Residue replacements in a nanobody against RNA polymerase subunit F

The target was DNA-directed RNA polymerase subunit F: MSDKMSDKEFVDFATVRDLLLDARERRGELSYEQKVALFHAEWAASENRGGIKTDSAIFKLLVNSLAENEKLSKHPEVCAKIAELMPTRVEDVRVIIASKRIAMDTPEIEEIIDIVRKIIL

The starting nanobody, numbered sequentially along its chain, was: QLQLVESGGGLVQAGGSMRLSCAASRNIDLFSAGWHRQAPGKQRELVAKIFLGLITYADSVKGRFTISRDNTKNTVYLQMNSLKVEDTAVYYCAAKDLDTAEYYWGQGTQVTVSS

The two are predicted to dock like this:
Amino acid sequence: MSDKMSDKEFVDFATVRDLLLDARERRGELSYEQKVALFHAEWAASENRGGIKTDSAIFKLLVNSLAENEKLSKHPEVCAKIAELMPTRVEDVRVIIASKRIAMDTPEIEEIIDIVRKIIL
Amino acid sequence: QLQLVESGGGLVQAGGSMRLSCAASRNIDLFSAGWHRQAPGKQRELVAKIFLGLITYADSVKGRFTISRDNTKNTVYLQMNSLKVEDTAVYYCAAKDLDTAEYYWGQGTQVTVSS
Repeated sequence: MSDKMSDKEFVDFATVRDLLLDARERRGELSYEQKVALFHAEWAASENRGGIKTDSAIFKLLVNSLAENEKLSKHPEVCAKIAELMPTRVEDVRVIIASKRIAMDTPEIEEIIDIVRKIIL
Repeated sequence: QLQLVESGGGLVQAGGSMRLSCAASRNIDLFSAGWHRQAPGKQRELVAKIFLGLITYADSVKGRFTISRDNTKNTVYLQMNSLKVEDTAVYYCAAKDLDTAEYYWGQGTQVTVSS
């Protein structure tokens, strides 16, 4: 008899993703917290995390911390993208935020980079 | 688990200044910390919050209030200048644990601005 009871009790992130997607299809919209959970489950179910094994708790902390920025809080998908890519240069953040037309000057972007550095280091 | 204690409130004349302090029972460096206020008959509203280098102010206090923190004392401050009668409220310290999304609240301190 296997003693893998703790592994069998872990929530499968792909299952969580599929349950949230099914709920969105039935209800038409997810709450902010459900959207963040969906993005976290999609990231955790992905095999490609930039070659770095990032703890899911660190990813969640990054997303929540980035969402403290008033401009980013309206775009949880951008928060998740920044948390996934962990950019260290201003130009890298500009590319990420350009797709959603979020206007930030260089000092604002440097604060985003500081959040990433503080949490991962 | 986390306790927040406000101090510094009281009575002040319009145009005056006052500083509020919020002492946390443990380190809150990775918390989003700030101040909310509730005037009689109104809903509680955000005044200012600070997380690392990110600072947010309500429009009604921009340019008059300054939030700051002293990490060595686990303390968050609100410097309130050019006070108006409309600033009269109970001011609450709040801290959001970004790991759990839980809020912790202080007991509140009364600020009364007289004309």

All structures here were computed, and every statement about binding is a prediction drawn from them, not a measurement.

F51→P, in the binder's CDR2, was predicted to weaken binding. The phenylalanine had rested against S65, E68 and I115 on the target's helices, whereas the proline variant could not be placed reliably. Proline removes the aromatic ring and constrains the backbone, and either change could have been responsible.

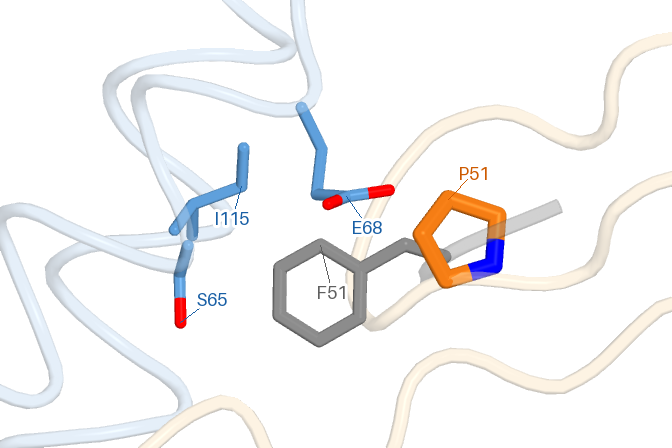
F51→P is shown with target S65, E68 and I115, with the old side chain in gray, the new one in orange and the target residues in blue. Each close-up shows one of several predicted models, with close polar atoms joined by dashes; a bond that most other predictions lack is treated as absent in the text.

With F51→L, predicted binding was also weaker than that of the starting sequence. No dependable bound structure emerged, although leucine is nonpolar and lacks proline's backbone restriction. Hydrophobicity alone therefore seemed insufficient to replace the ring against target S65, E68 and I115.

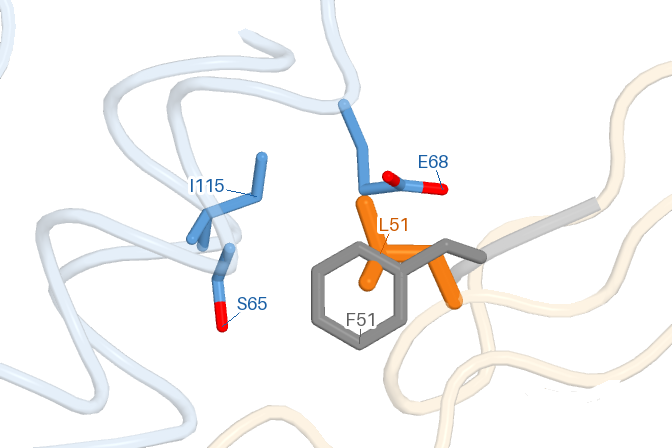
F51→L is shown beside target S65, E68 and I115.

K96→R, in CDR3, improved the modelled interface, and this variant became the parent sequence. Lysine had formed a salt bridge with target E68. Arginine kept it, packed against that glutamate and added a hydrogen bond to the backbone of target N64, probably because its broad guanidinium group can serve several partners at once. The whole binder also shifted: its K49 gained a hydrogen bond to the target's E68 backbone, and its L54 moved from target E68 and N69 toward D114.

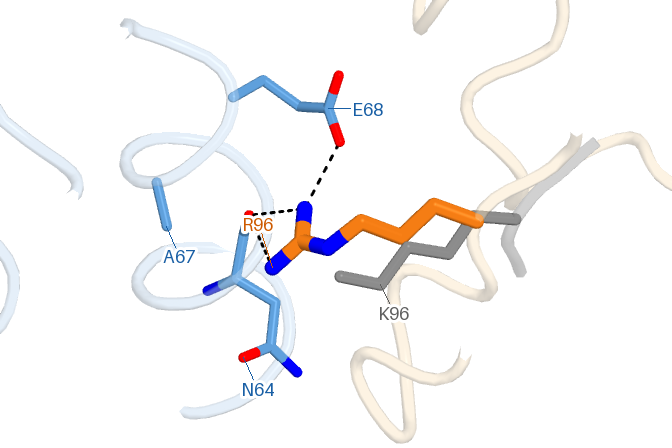
K96→R is shown with target N64, A67 and E68.

Made on the new parent sequence, F51→N underperformed in silico. Asparagine hydrogen-bonded to the side chain and backbone of target S65 and still lay against E68, but it lost the ring's contact with target I115. The new polar bonds apparently did not repay the loss of a large nonpolar surface.

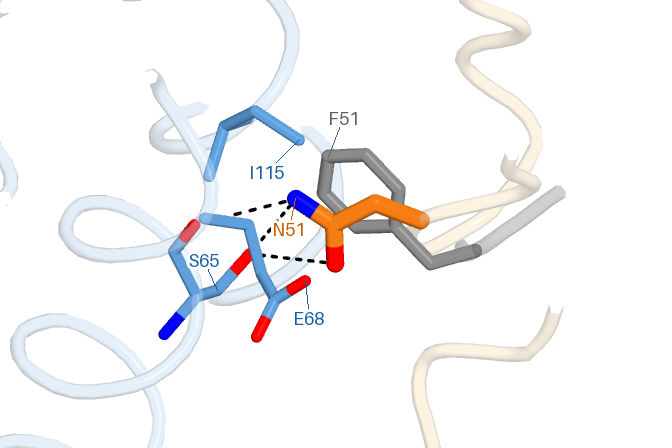
F51→N appears alongside target S65, E68 and I115.

Predicted binding was stronger after L54→I in CDR2, and the replacement was carried forward. Leucine had touched target D114, I115 and K118, while isoleucine settled against E111 and I115. Nearby, the backbone of binder L52 gained a hydrogen bond to target K118. Since the two side chains are isomers, the benefit probably came from shape, with a branch nearer the backbone suiting this helix better.

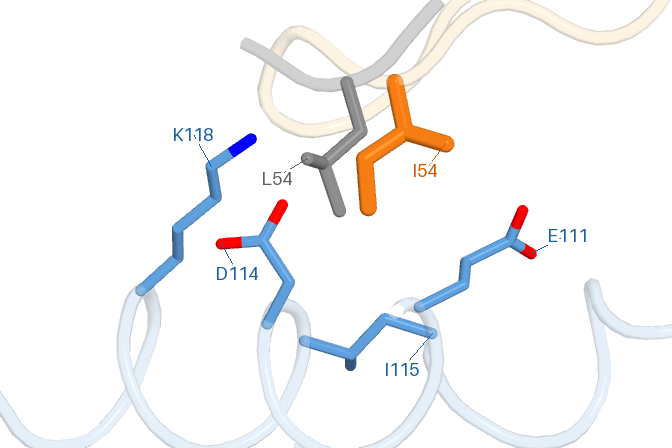
L54→I is shown against target E111, D114, I115 and K118.

The modelled interface deteriorated with S32→T in CDR1. Like serine, threonine hydrogen-bonded to target E68 and packed against it, so its own contacts did not explain the result. Binder L98 lost its packing against that glutamate while binder R96 gained some, which may mean that the extra methyl group disturbed a crowded site.

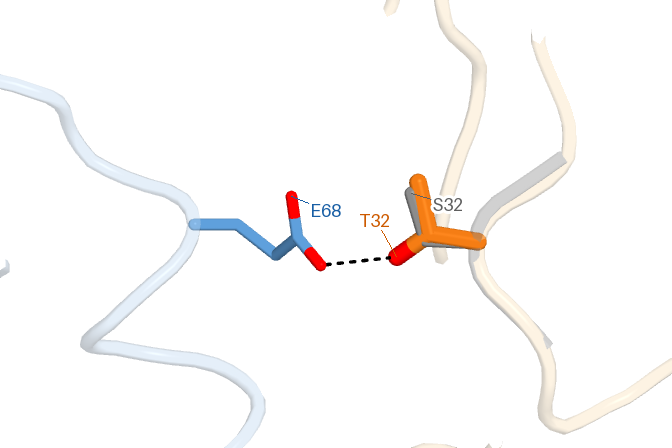
S32→T is shown at target E68, with the old binder superimposed on the new pose.

I54→K was predicted to weaken binding. Lysine stayed against target E111 and formed a salt bridge with D114, but it gave up the contact with I115 and brought its positive charge close to target K118. Repulsion and lost hydrophobic packing plausibly outweighed the new ion pair. A salt bridge has to be judged together with the charges around it.

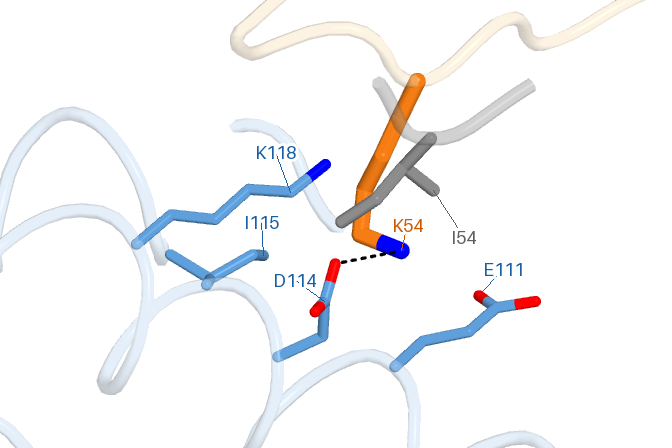
I54→K is drawn with target E111, D114, I115 and K118.

R96→H made predicted binding far weaker. In the parent sequence, arginine linked the backbone of target N64 to the carboxylate of E68, but with histidine the binder's position was uncertain. Being shorter and mostly uncharged at neutral pH, histidine was presumably unable to maintain that link.

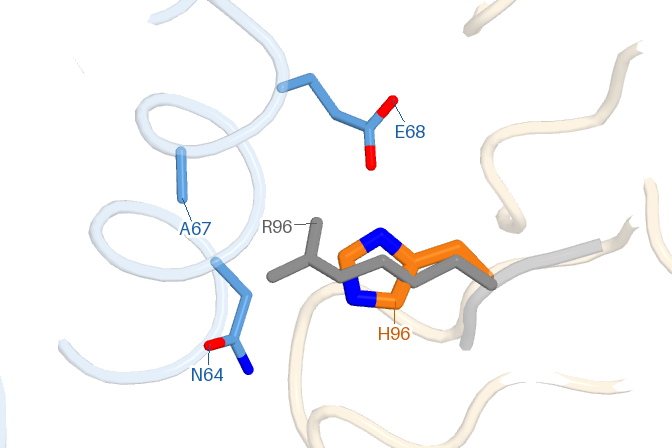
R96→H is overlaid on the parent's pose, near target N64, A67 and E68.

F51→L, now in a parent sequence carrying R96 and I54, underperformed by a wide margin in silico. This time leucine could be placed, and it touched target S65, E68 and I115. However, binder S32 no longer packed against target E68, binder L52 lost its hydrogen bond to target K118, and binder I54 traded target E111 for D114. The flat ring may thus have helped to position its neighbours as well as making contacts itself.

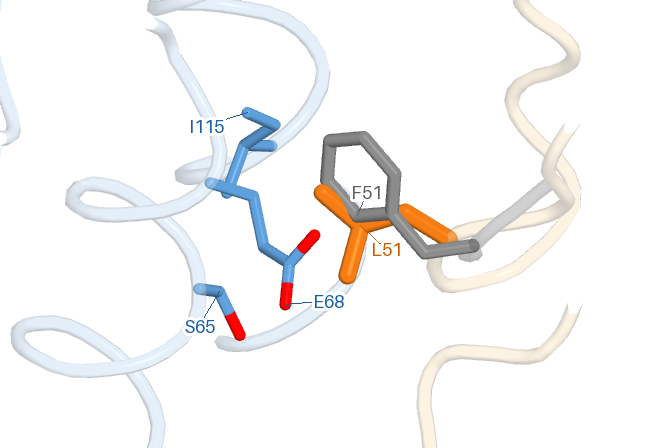
F51→L is shown among target S65, E68 and I115.

With R96→L, the modelled interface deteriorated sharply, and no convincing complex was obtained. A leucine side chain can supply neither the salt bridge to target E68 nor the hydrogen bond to the N64 backbone. Together with the lysine and histidine results, this suggested that the position depended on reach, positive charge and hydrogen-bond donors in combination.

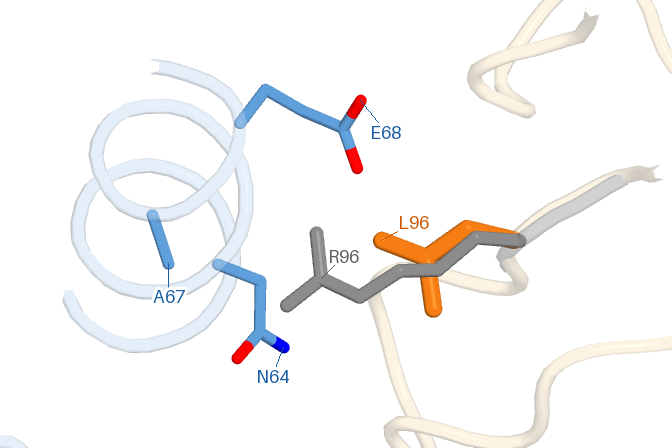
R96→L is superimposed on the parent's pose, beside target N64, A67 and E68.

Predicted binding was much weaker for L98→D in CDR3. Leucine had leaned on target E68 while its backbone hydrogen-bonded to target N64. The aspartate variant had no well-defined binding orientation, so the cause could only be inferred: a negative charge near that glutamate would be repelled, and would also be costly to shield from water.

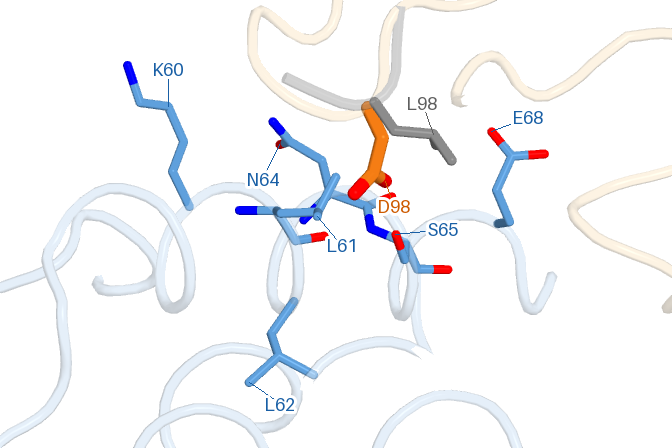
L98→D is laid onto the parent's pose, with target residues including L61, N64, S65 and E68.

L98→P underperformed the parent sequence in silico. Proline preserved the backbone hydrogen bond to target N64 but packed against L61 instead of E68. Binder F51 also lost touch with target I115, and the backbone of binder D99 lost its hydrogen bond to target N64. The rigid residue may have reshaped the loop in a way that contacts gained elsewhere could not offset.

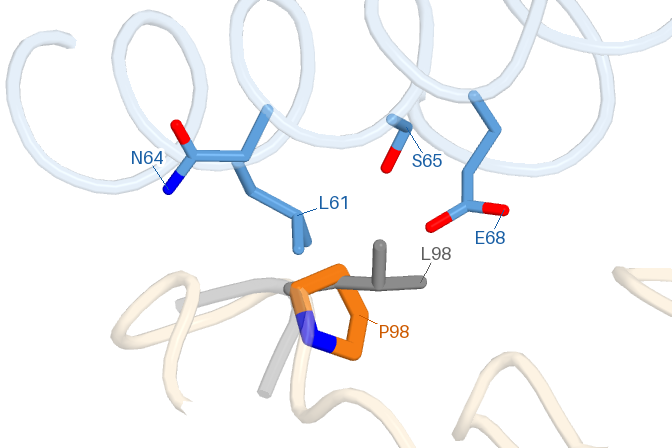
L98→P is shown with target L61, N64, S65 and E68.

D99→E, in CDR3, was predicted to strengthen binding and joined the parent sequence. Aspartate had made a backbone hydrogen bond to target N64, whereas glutamate only grazed target K35, K60, L61 and N64. These contacts did not account for the gain. The longer side chain might have felt a loose attraction to the lysines, but no salt bridge appeared.

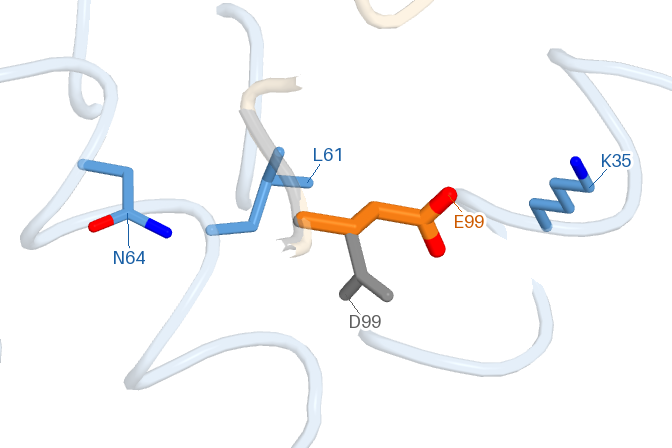
D99→E is shown near target K35, L61 and N64, with the old binder superimposed on the new pose.

A101→M, further along CDR3, caused a large deterioration of the modelled interface. Alanine had scarcely reached target N64. Methionine packed against it, but binder R96 lost its hydrogen bond to that residue's backbone. The added bulk seemed to have displaced an interaction worth more than the one it supplied.

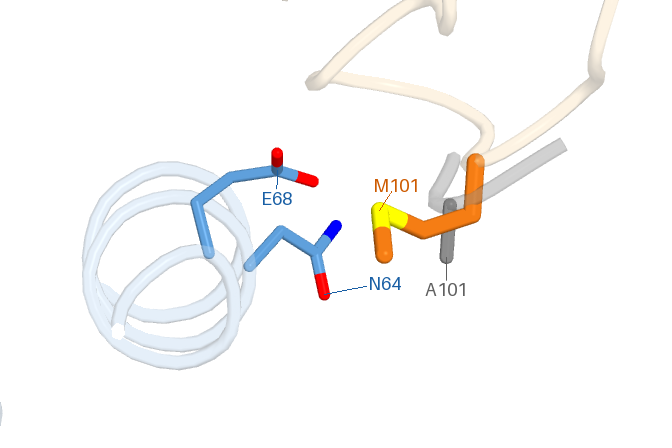
A101→M appears next to target N64 and E68.

S32→N was predicted to weaken binding greatly. Serine's hydrogen bond and close packing with target E68 gave way to a complex that could not be modelled with confidence. Asparagine can also donate hydrogen bonds, so size or geometry was the likelier problem, in keeping with the milder penalty for threonine.

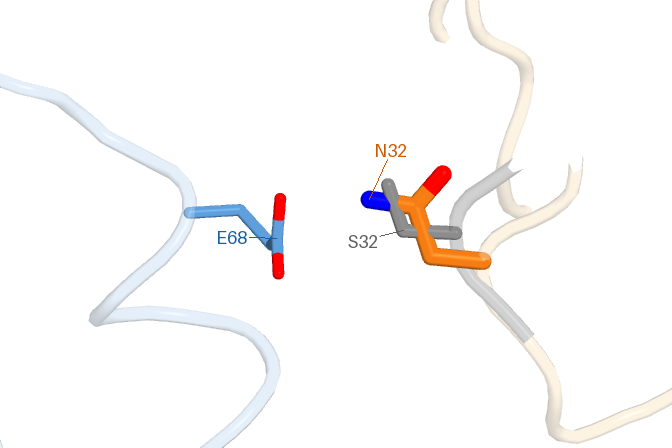
S32→N is shown beside target E68.

With L98→T, predicted binding was far weaker. The backbone hydrogen bond to target N64 survived, but the packing against E68 disappeared, and binder F51 exchanged target I115 for S65. As with proline, the backbone bond alone appeared insufficient, which pointed to a role for leucine's longer nonpolar side chain.

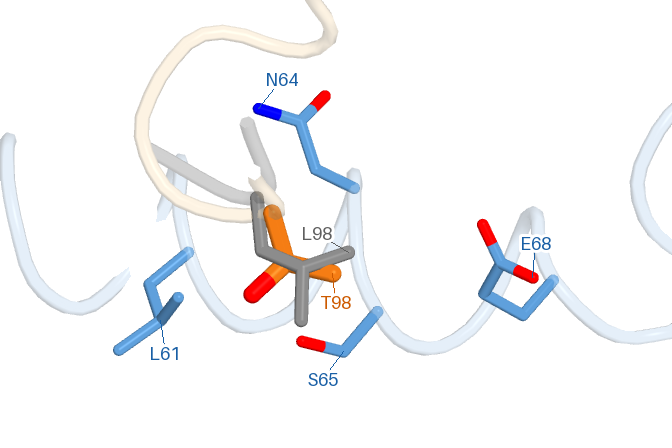
L98→T is drawn with target L61, N64, S65 and E68.

The best variant overall carried L54→I/K96→R/D99→E and far outperformed the starting nanobody in silico, with a confidently modelled interface. Its sequence was: QLQLVESGGGLVQAGGSMRLSCAASRNIDLFSAGWHRQAPGKQRELVAKIFLGIITYADSVKGRFTISRDNTKNTVYLQMNSLKVEDTAVYYCAARDLETAEYYWGQGTQVTVSS

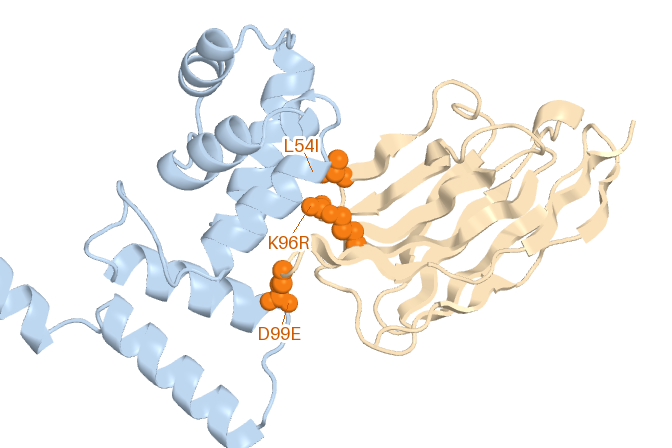
The final complex is shown with the target in pale blue, the binder in pale orange and the side chains of L54→I/K96→R/D99→E as orange spheres.

For this target, the predictions favored a binder organized around target E68 and N64. Binder K49 and R96 formed salt bridges with the glutamate, and arginine, which also reached the N64 backbone, was the best residue tried at position 96. A small hydrogen-bonding serine was preferred at binder position 32, and a nonpolar leucine at 98. Glutamate was favored over aspartate at 99, for reasons that remained unclear.

Around target I115, the predictions favored hydrophobic side chains of particular shapes: an aromatic ring at binder position 51 and isoleucine at 54. Binder L52 supported them by packing against target I119 and bonding through its backbone to K118, while binder L30 lay against target Y32, although neither position was varied.

The changes to avoid, by the same predictions, were removing the ring at binder position 51, giving up the long cation at 96, adding bulk at 32 or 101, placing lysine at 54 near target K118, and putting a short polar residue or proline at 98. New contacts were a poor guide to predicted binding when they came at the expense of those with target N64, E68 or I115.